Engineer: The target is an MmcQ/YjbR family DNA-binding protein from Mucilaginibacter.

Target sequence: MPKTIITGKKVTDLETARKIVLAQPETEEFDHFGRPAFRIKKKRVFATLWPAENRMMVKLTPIDQSVFNSFDPAIFYPVQNKWGLDGATFVELSKVRLDMLEDVIHTAWETANTKPTKNKKL

Starting nanobody, numbered sequentially: QLQLVESGGGLVQAGGSLRLSCTASGSTNAMGWFRQGPGKEREFVASINVGSGITYYVDSVKGRFTISRDNAKNTLYLQMNSLKSEDTAVYYCAAVVWRPRRRSIHWGKGTRVTVSS

Modelled complex:
């Protein structure tokens, strides 16, 4: 008796997410407390993979977090702690479309690439 | 190009109520309210997805504020009950438009709410 097949449900997966993150300019992968983490060289982490939960975390501004959350809170939702209040956002990889995954990863990269500037320019 | 026109702000005593309105000039994918209190950064208040109707609220307003939308009029509402002095802020309507490979957020000019003790 063949098993019930749950195939083709994957919109994205961890490997796809890793490829998209590493395609961002000047991005490197490192281990962060046992999870794959990604940063712009010598700058802050902007994404981590959570393999056991089949999800990733991206660091967004609180405004961008609310924009993605408003699209679908089952896909994009805040981390349930103070980091979530600062914009840390989970992405459900089994539910997210590829174009939305590309968008949120690039948005997180842009946030990290835009230095936490005081913008007290001269 | 998308225009957002807010109304309904004003002065109200603590414990009172106000209803904010925001009319969008075109189609949107989601709408919401943000607010900026004196000396503070703009913060999220509530949102509604236009297609699904799913709402989301910041914890500090749950049970007191209700976001809703009249789809036919393309108008967003925020019913604010049991107002507190910490609710004093300029309230901004926001709208999200998803376009291929990008999204945009659009802001109204804001409407002032003052809650007197």
């Amino acid at each position: 008796m063949p098993k019930t097949i749950i195939t083709g449900k994957k919109v994205t997966d961890l490997e796809t997410a890793r490829k998209i993150v590493l395609a961002q300019p000047e991005t490197e992968e490192f281990d962060h407390f046992g999870r794959p983490a990604f940063r712009i060289k010598k700058k802050r982490v902007f994404a981590t993979l959570w393999p056991a939960e089949n999800r990733m975390m991206v660091k967004l501004t609180p405004i961008d977090q609310s924009v993605f959350n408003s699209f679908d809170p089952a896909i994009f939702y805040p981390v349930q702690n103070k980091w979530g209040l600062d914009g840390a956002t989970f992405v459900e990889l089994s539910k997210v479309r590829l174009d939305m995954l590309e968008d949120v990863i690039h948005t997180a990269w842009e946030t990290a690439n835009t230095k936490p500037t005081k913008n007290k320019k001269l | 190009q998308l225009q957002l026109v807010e109304s309904g702000g004003g002065l109200v005593q603590a414990g009172g109520s106000l209803r904010l309105s925001c009319t969008a000039s075109g189609s949107t994918n989601a709408m919401g309210w943000f607010r900026q209190g004196p000396g503070k950064e703009r913060e999220f208040v509530a949102s509604i997805n236009v297609g699904s109707g799913i709402t989301y609220y910041v914890d500090s307003v749950k049970g007191r504020f209700t976001i809703s939308r009249d789809n036919a009029k393309n108008t967003l509402y925020l019913q604010m009950n049991s107002l507190k002095s910490e609710d004093t802020a300029v309230y901004y309507c926001a709208a999200v438009v998803w376009r291929p490979r990008r999204r945009s957020i659009h802001w109204g000019k804001g409407t002032r709410v003052t809650v007197s003790s």

Analyst: All structures and binding effects here are computed predictions, not measurements.

Engineer: What does N29D do in the binder's CDR1?

Analyst: Predicted affinity rises, and this variant becomes the baseline. Neither Asn29 nor Asp29 keeps in contact with the target, so contacts don't explain the gain.

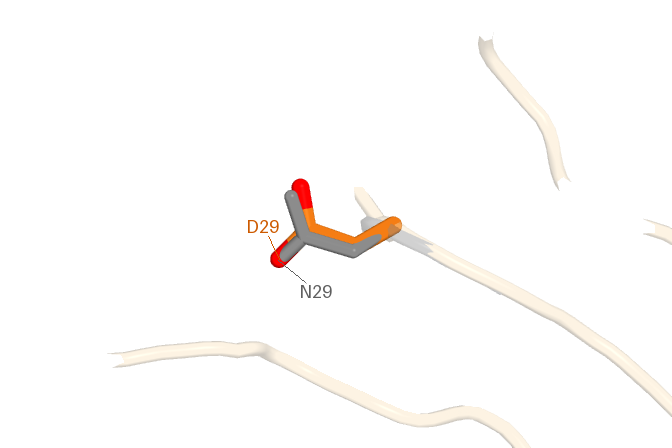
N29D, with no target residue near enough to draw; close-ups show old side chains in gray, new ones in orange and target residues in blue. In every panel, a dashed line is a polar contact in that particular model; the description keeps to bonds found in a majority of the models.

Engineer: And I54S+R103H, in CDR2 and CDR3?

Analyst: Predicted affinity is about the same, so the baseline stays. Ser54 loses Ile54's packing against target Pro73. Binder Arg103 forms a salt bridge with target Asp103 and a hydrogen bond to Thr107; histidine instead packs against both and hydrogen-bonds to Asp103. Gains and losses may cancel.

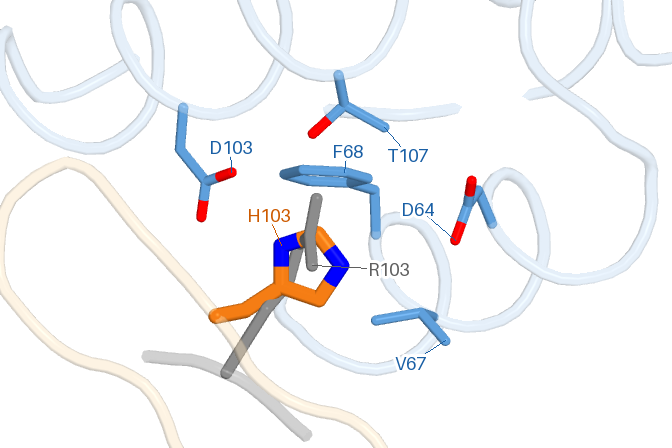
R103H beside target Phe68, Asp103 and Thr107.

Engineer: What about S52G+R103H?

Analyst: The modelled interaction gets much weaker. His103 again hydrogen-bonds to target Asp103, but the binder shifts, and its Asn49 loses hydrogen bonds to the backbone of target Ser70 and Phe71. Position 52 has no lasting contact either way. Glycine may loosen CDR2, though its effect isn't isolated.

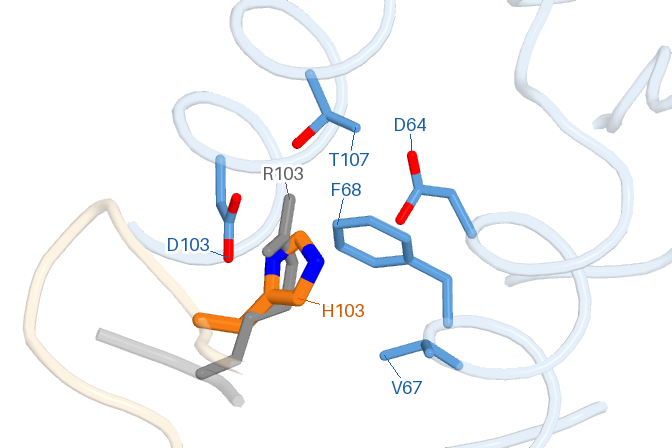
R103H with target Val67, Phe68, Asp103 and Thr107.

Engineer: How does V96I+I105L fare in CDR3?

Analyst: The predicted effect is neutral, and neither mutation is kept. Both positions lie against the target's helical Val67 before and after, as suits swaps between similar hydrophobic residues. Elsewhere, binder Arg103 gains a backbone hydrogen bond with target Asp103, while binder Trp107 loses its packing against target Ile63.

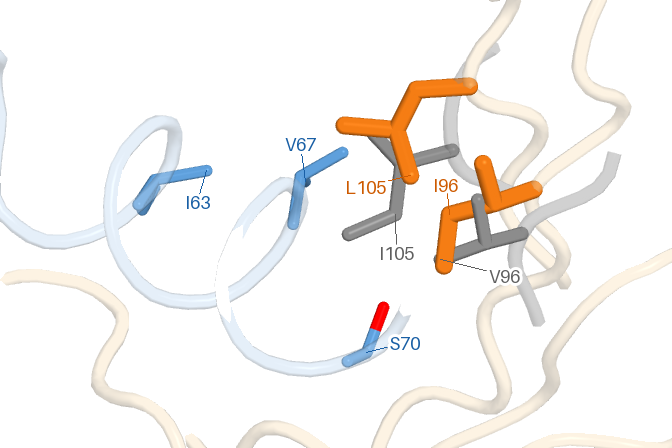
V96I+I105L near target Ile63, Val67 and Ser70.

Engineer: What happens with S47Y+W98V?

Analyst: Predicted affinity falls sharply, and the binder can't be placed reliably. In the baseline, its Trp98 covers a hydrophobic patch of target Val67, Phe68, Phe71 and Met100, which valine is probably too small to span. Tyrosine may also crowd the spot where binder Ser47 grazes target Ser70. Either mutation could be responsible.

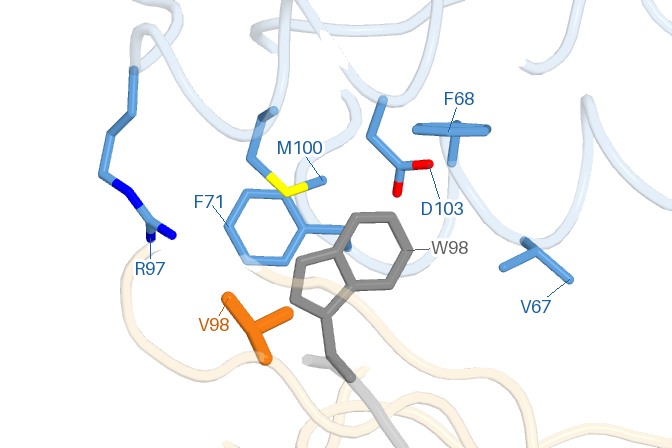
W98V with target Val67, Phe68, Phe71 and Met100.

Engineer: And I54S+R99H?

Analyst: The predicted effect is strongly negative, leaving no dependable binding arrangement. Binder Ile54 normally rests against target Pro73, while binder Arg99 has no stable partner. I54S is tolerated alongside R103H, which casts suspicion on His99 or the combination, but contacts don't account for so large a loss.

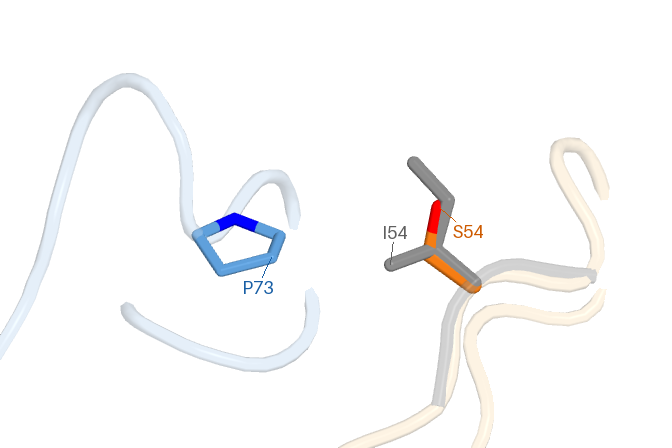
I54S beside target Pro73, with the variant overlaid on the baseline pose.

Engineer: What does S47R+N49I do around the start of CDR2?

Analyst: Predicted affinity decreases greatly, and the binder's placement becomes uncertain. Isoleucine's side chain cannot replace Asn49's hydrogen bonds to the backbone of target Ser70 and Phe71, and arginine brings bulk and charge close to Ser70. Both are plausible causes.

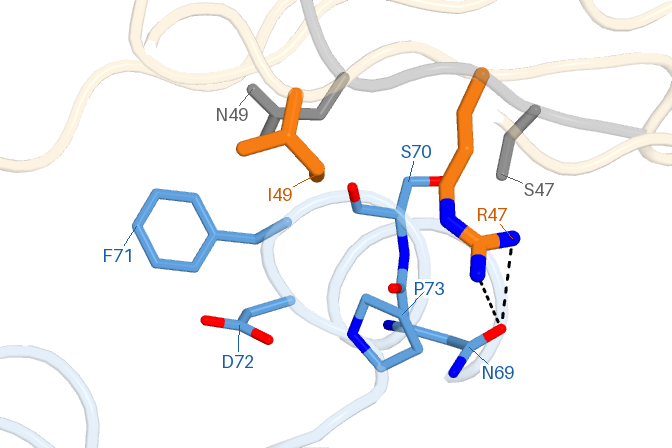
S47R+N49I along the target stretch from Asn69 to Pro73.

Engineer: How about I54L+P100V?

Analyst: The modelled interaction gets weaker. Leu54 only skims target Asp72 and Pro73, where isoleucine packs against the proline ring. Val100 loses binder Pro100's faint contact with target Asp99. A poorer fit or a less rigid CDR3 could explain it.

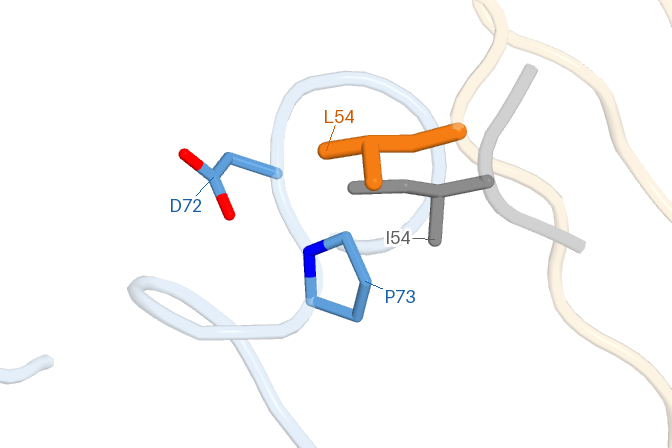
I54L next to target Asp72 and Pro73.

Engineer: What does S47D do alone?

Analyst: Predicted affinity falls steeply. Asp47 actually makes fuller contact with target Ser70 than serine does, so closeness alone doesn't explain the result. One possibility is the cost of taking a carboxylate partly out of water without a positive partner.

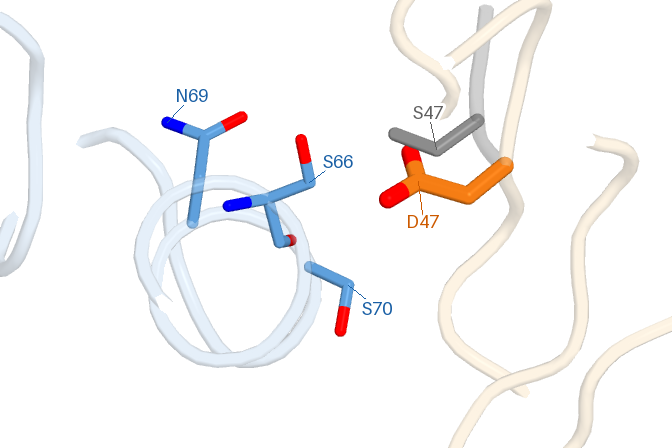
S47D facing target Ser66, Asn69 and Ser70.

Engineer: And A30H+R103V?

Analyst: The predicted effect is heavily negative, with no trustworthy model of the complex. Valine can supply neither Arg103's salt bridge to target Asp103 nor its hydrogen bond to Thr107. In CDR1, histidine may be too large where Ala30 brushes target Ser70. Their contributions can't be separated.

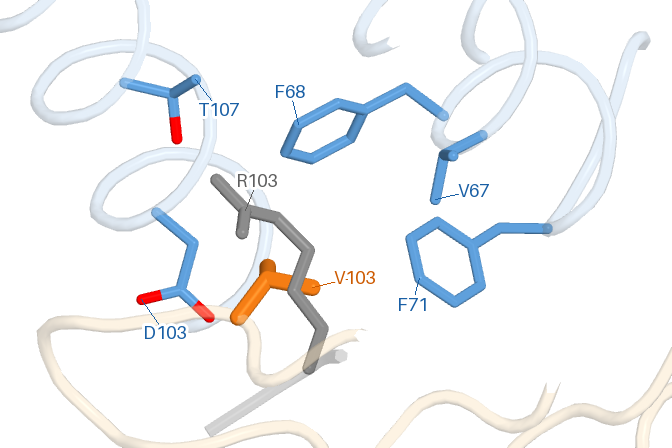
R103V among target Phe68, Asp103 and Thr107.

Engineer: What comes of W98I+P100H?

Analyst: The modelled interaction becomes far weaker, and no convincing pose emerges. Isoleucine is hydrophobic but lacks the broad ring that Trp98 lays across target Val67, Phe68, Phe71 and Met100. This echoes the variant containing W98V, although replacing binder Pro100 may also disturb the loop.

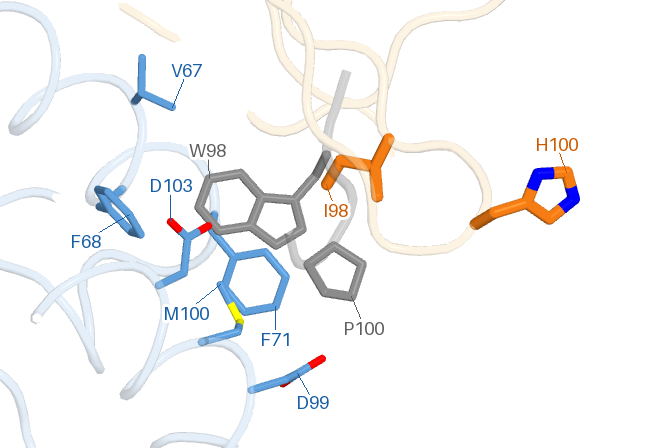
W98I+P100H overlaid on the baseline pose, near target Phe68, Phe71, Asp99 and Met100.

Engineer: What about V96I+R99G?

Analyst: Predicted affinity increases, and both mutations join N29D in the baseline. Ile96 keeps the packing against target Val67, and Gly99 lightly meets target Asp99. Binder Ser47 and Tyr56 now pack against target Ser70 and Pro73, respectively. Binder Arg103 gains a backbone hydrogen bond with target Asp103, though Asn49 loses its bond to target Ser70. Since V96I+I105L is neutral, glycine may be helping CDR3 settle, but no variant tests it alone.

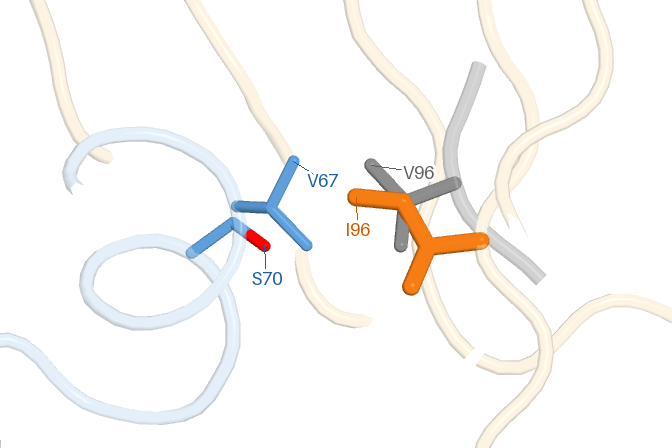
V96I beside target Val67 and Ser70.

Engineer: How does R101G+R103H compare with that baseline?

Analyst: The modelled interaction is essentially unchanged, so neither is adopted. Binder position 101 only skirts the target with either residue. His103 gives up arginine's salt bridges to target Asp64 and Asp103 and its contacts with Thr107, but hydrogen-bonds to Asp103 and packs against Val67. It looks like an even trade.

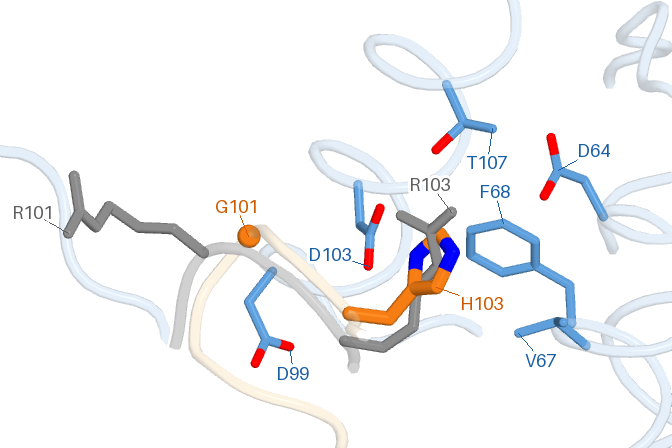
R101G+R103H with target Asp64, Val67, Asp99 and Asp103.

Engineer: And S47F+R102K?

Analyst: Predicted affinity decreases. Phe47 sits against target Ser70, as serine does. Lys102 keeps the positive charge but loses Arg102's salt bridge with target Glu110, only grazing Asp103. Lysine's shorter reach or phenylalanine's bulk could be the cost.

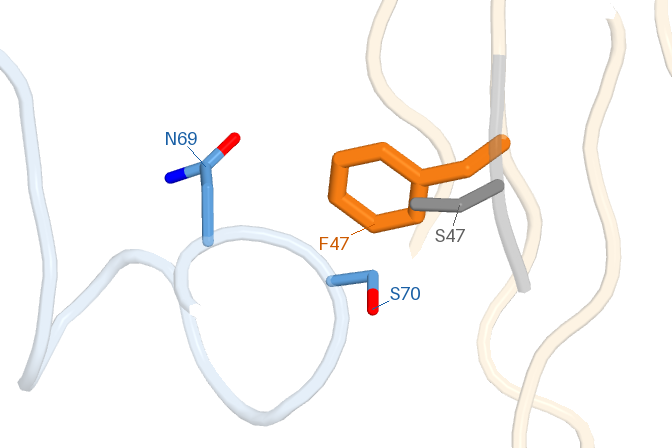
S47F near target Asn69 and Ser70.

Engineer: What does I96A+G99R do?

Analyst: Predicted affinity falls a long way, and the pose becomes unreliable. Restoring Arg99 removes a glycine that only brushes the target, and the earlier baseline tolerates that arginine with Val96. This points to Ala96, probably too short to cover target Val67 as valine and isoleucine do.

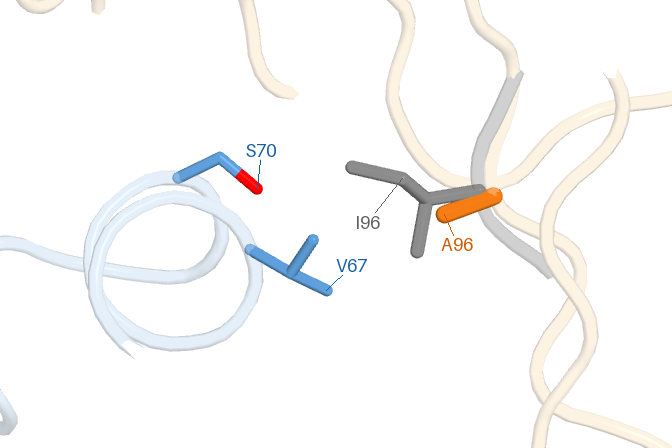
I96A overlaid on the baseline pose, beside target Val67 and Ser70.

Engineer: How about R103H+I105L?

Analyst: The modelled interaction gets stronger, and both mutations enter the baseline. Leu105 packs against target Val67, which Ile105 hardly reaches in the preceding baseline. His103 trades the salt bridges for a hydrogen bond to target Asp103 and nestles against Val67 and Phe68. Binder Arg102 leaves target Glu110 to pack and hydrogen-bond with His106, and binder Asn49 regains its bond to target Ser70. Both mutations also appear in neutral variants, so the benefit seems to depend on their pairing or the surrounding loop.

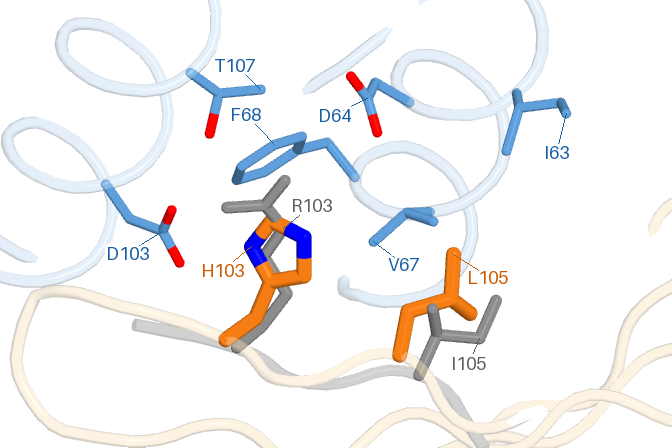
R103H+I105L with target Ile63, Val67, Phe68 and Asp103.

Engineer: Which design is best overall?

Analyst: The one carrying N29D+V96I+R99G+R103H+I105L. Its predicted affinity is far above the starting design's, and its interface is modelled with confidence.

Final sequence: QLQLVESGGGLVQAGGSLRLSCTASGSTDAMGWFRQGPGKEREFVASINVGSGITYYVDSVKGRFTISRDNAKNTLYLQMNSLKSEDTAVYYCAAIVWGPRRHSLHWGKGTRVTVSS

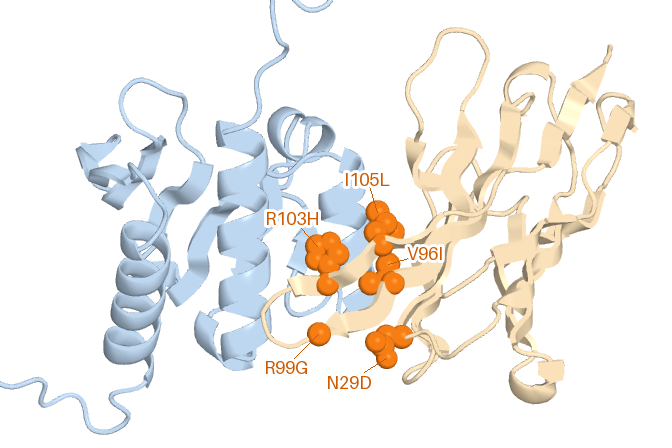
The final complex, with the target pale blue, the binder pale orange and the mutated side chains as orange spheres.

Engineer: So what does this target want from a binder?

Analyst: The predictions favor hydrophobic cover around target Val67, supplied by binder Ile96, Leu105 and a large aromatic, Trp98, which also reaches target Phe71 and Met100. Binder Phe34, Phe44 and Trp107 extend that cover over target Ile63 and Ser66, while binder Ile54 and Tyr56 meet target Pro73 and Asn69.

They also favor polar partners: binder Asn49 for the backbone of target Ser70 and Phe71, histidine or arginine at 103 for target Asp103, and Arg102 for target His106. Binder Asp29 helps for reasons the contacts don't reveal, and Gly99 may offer useful flexibility.

The predictions argue most directly against aspartate at binder position 47 and alanine at 96. Bulky residues at 47, smaller ones at 98 and nonpolar ones at 49 or 103 also look unfavorable, though that evidence comes only from paired mutations.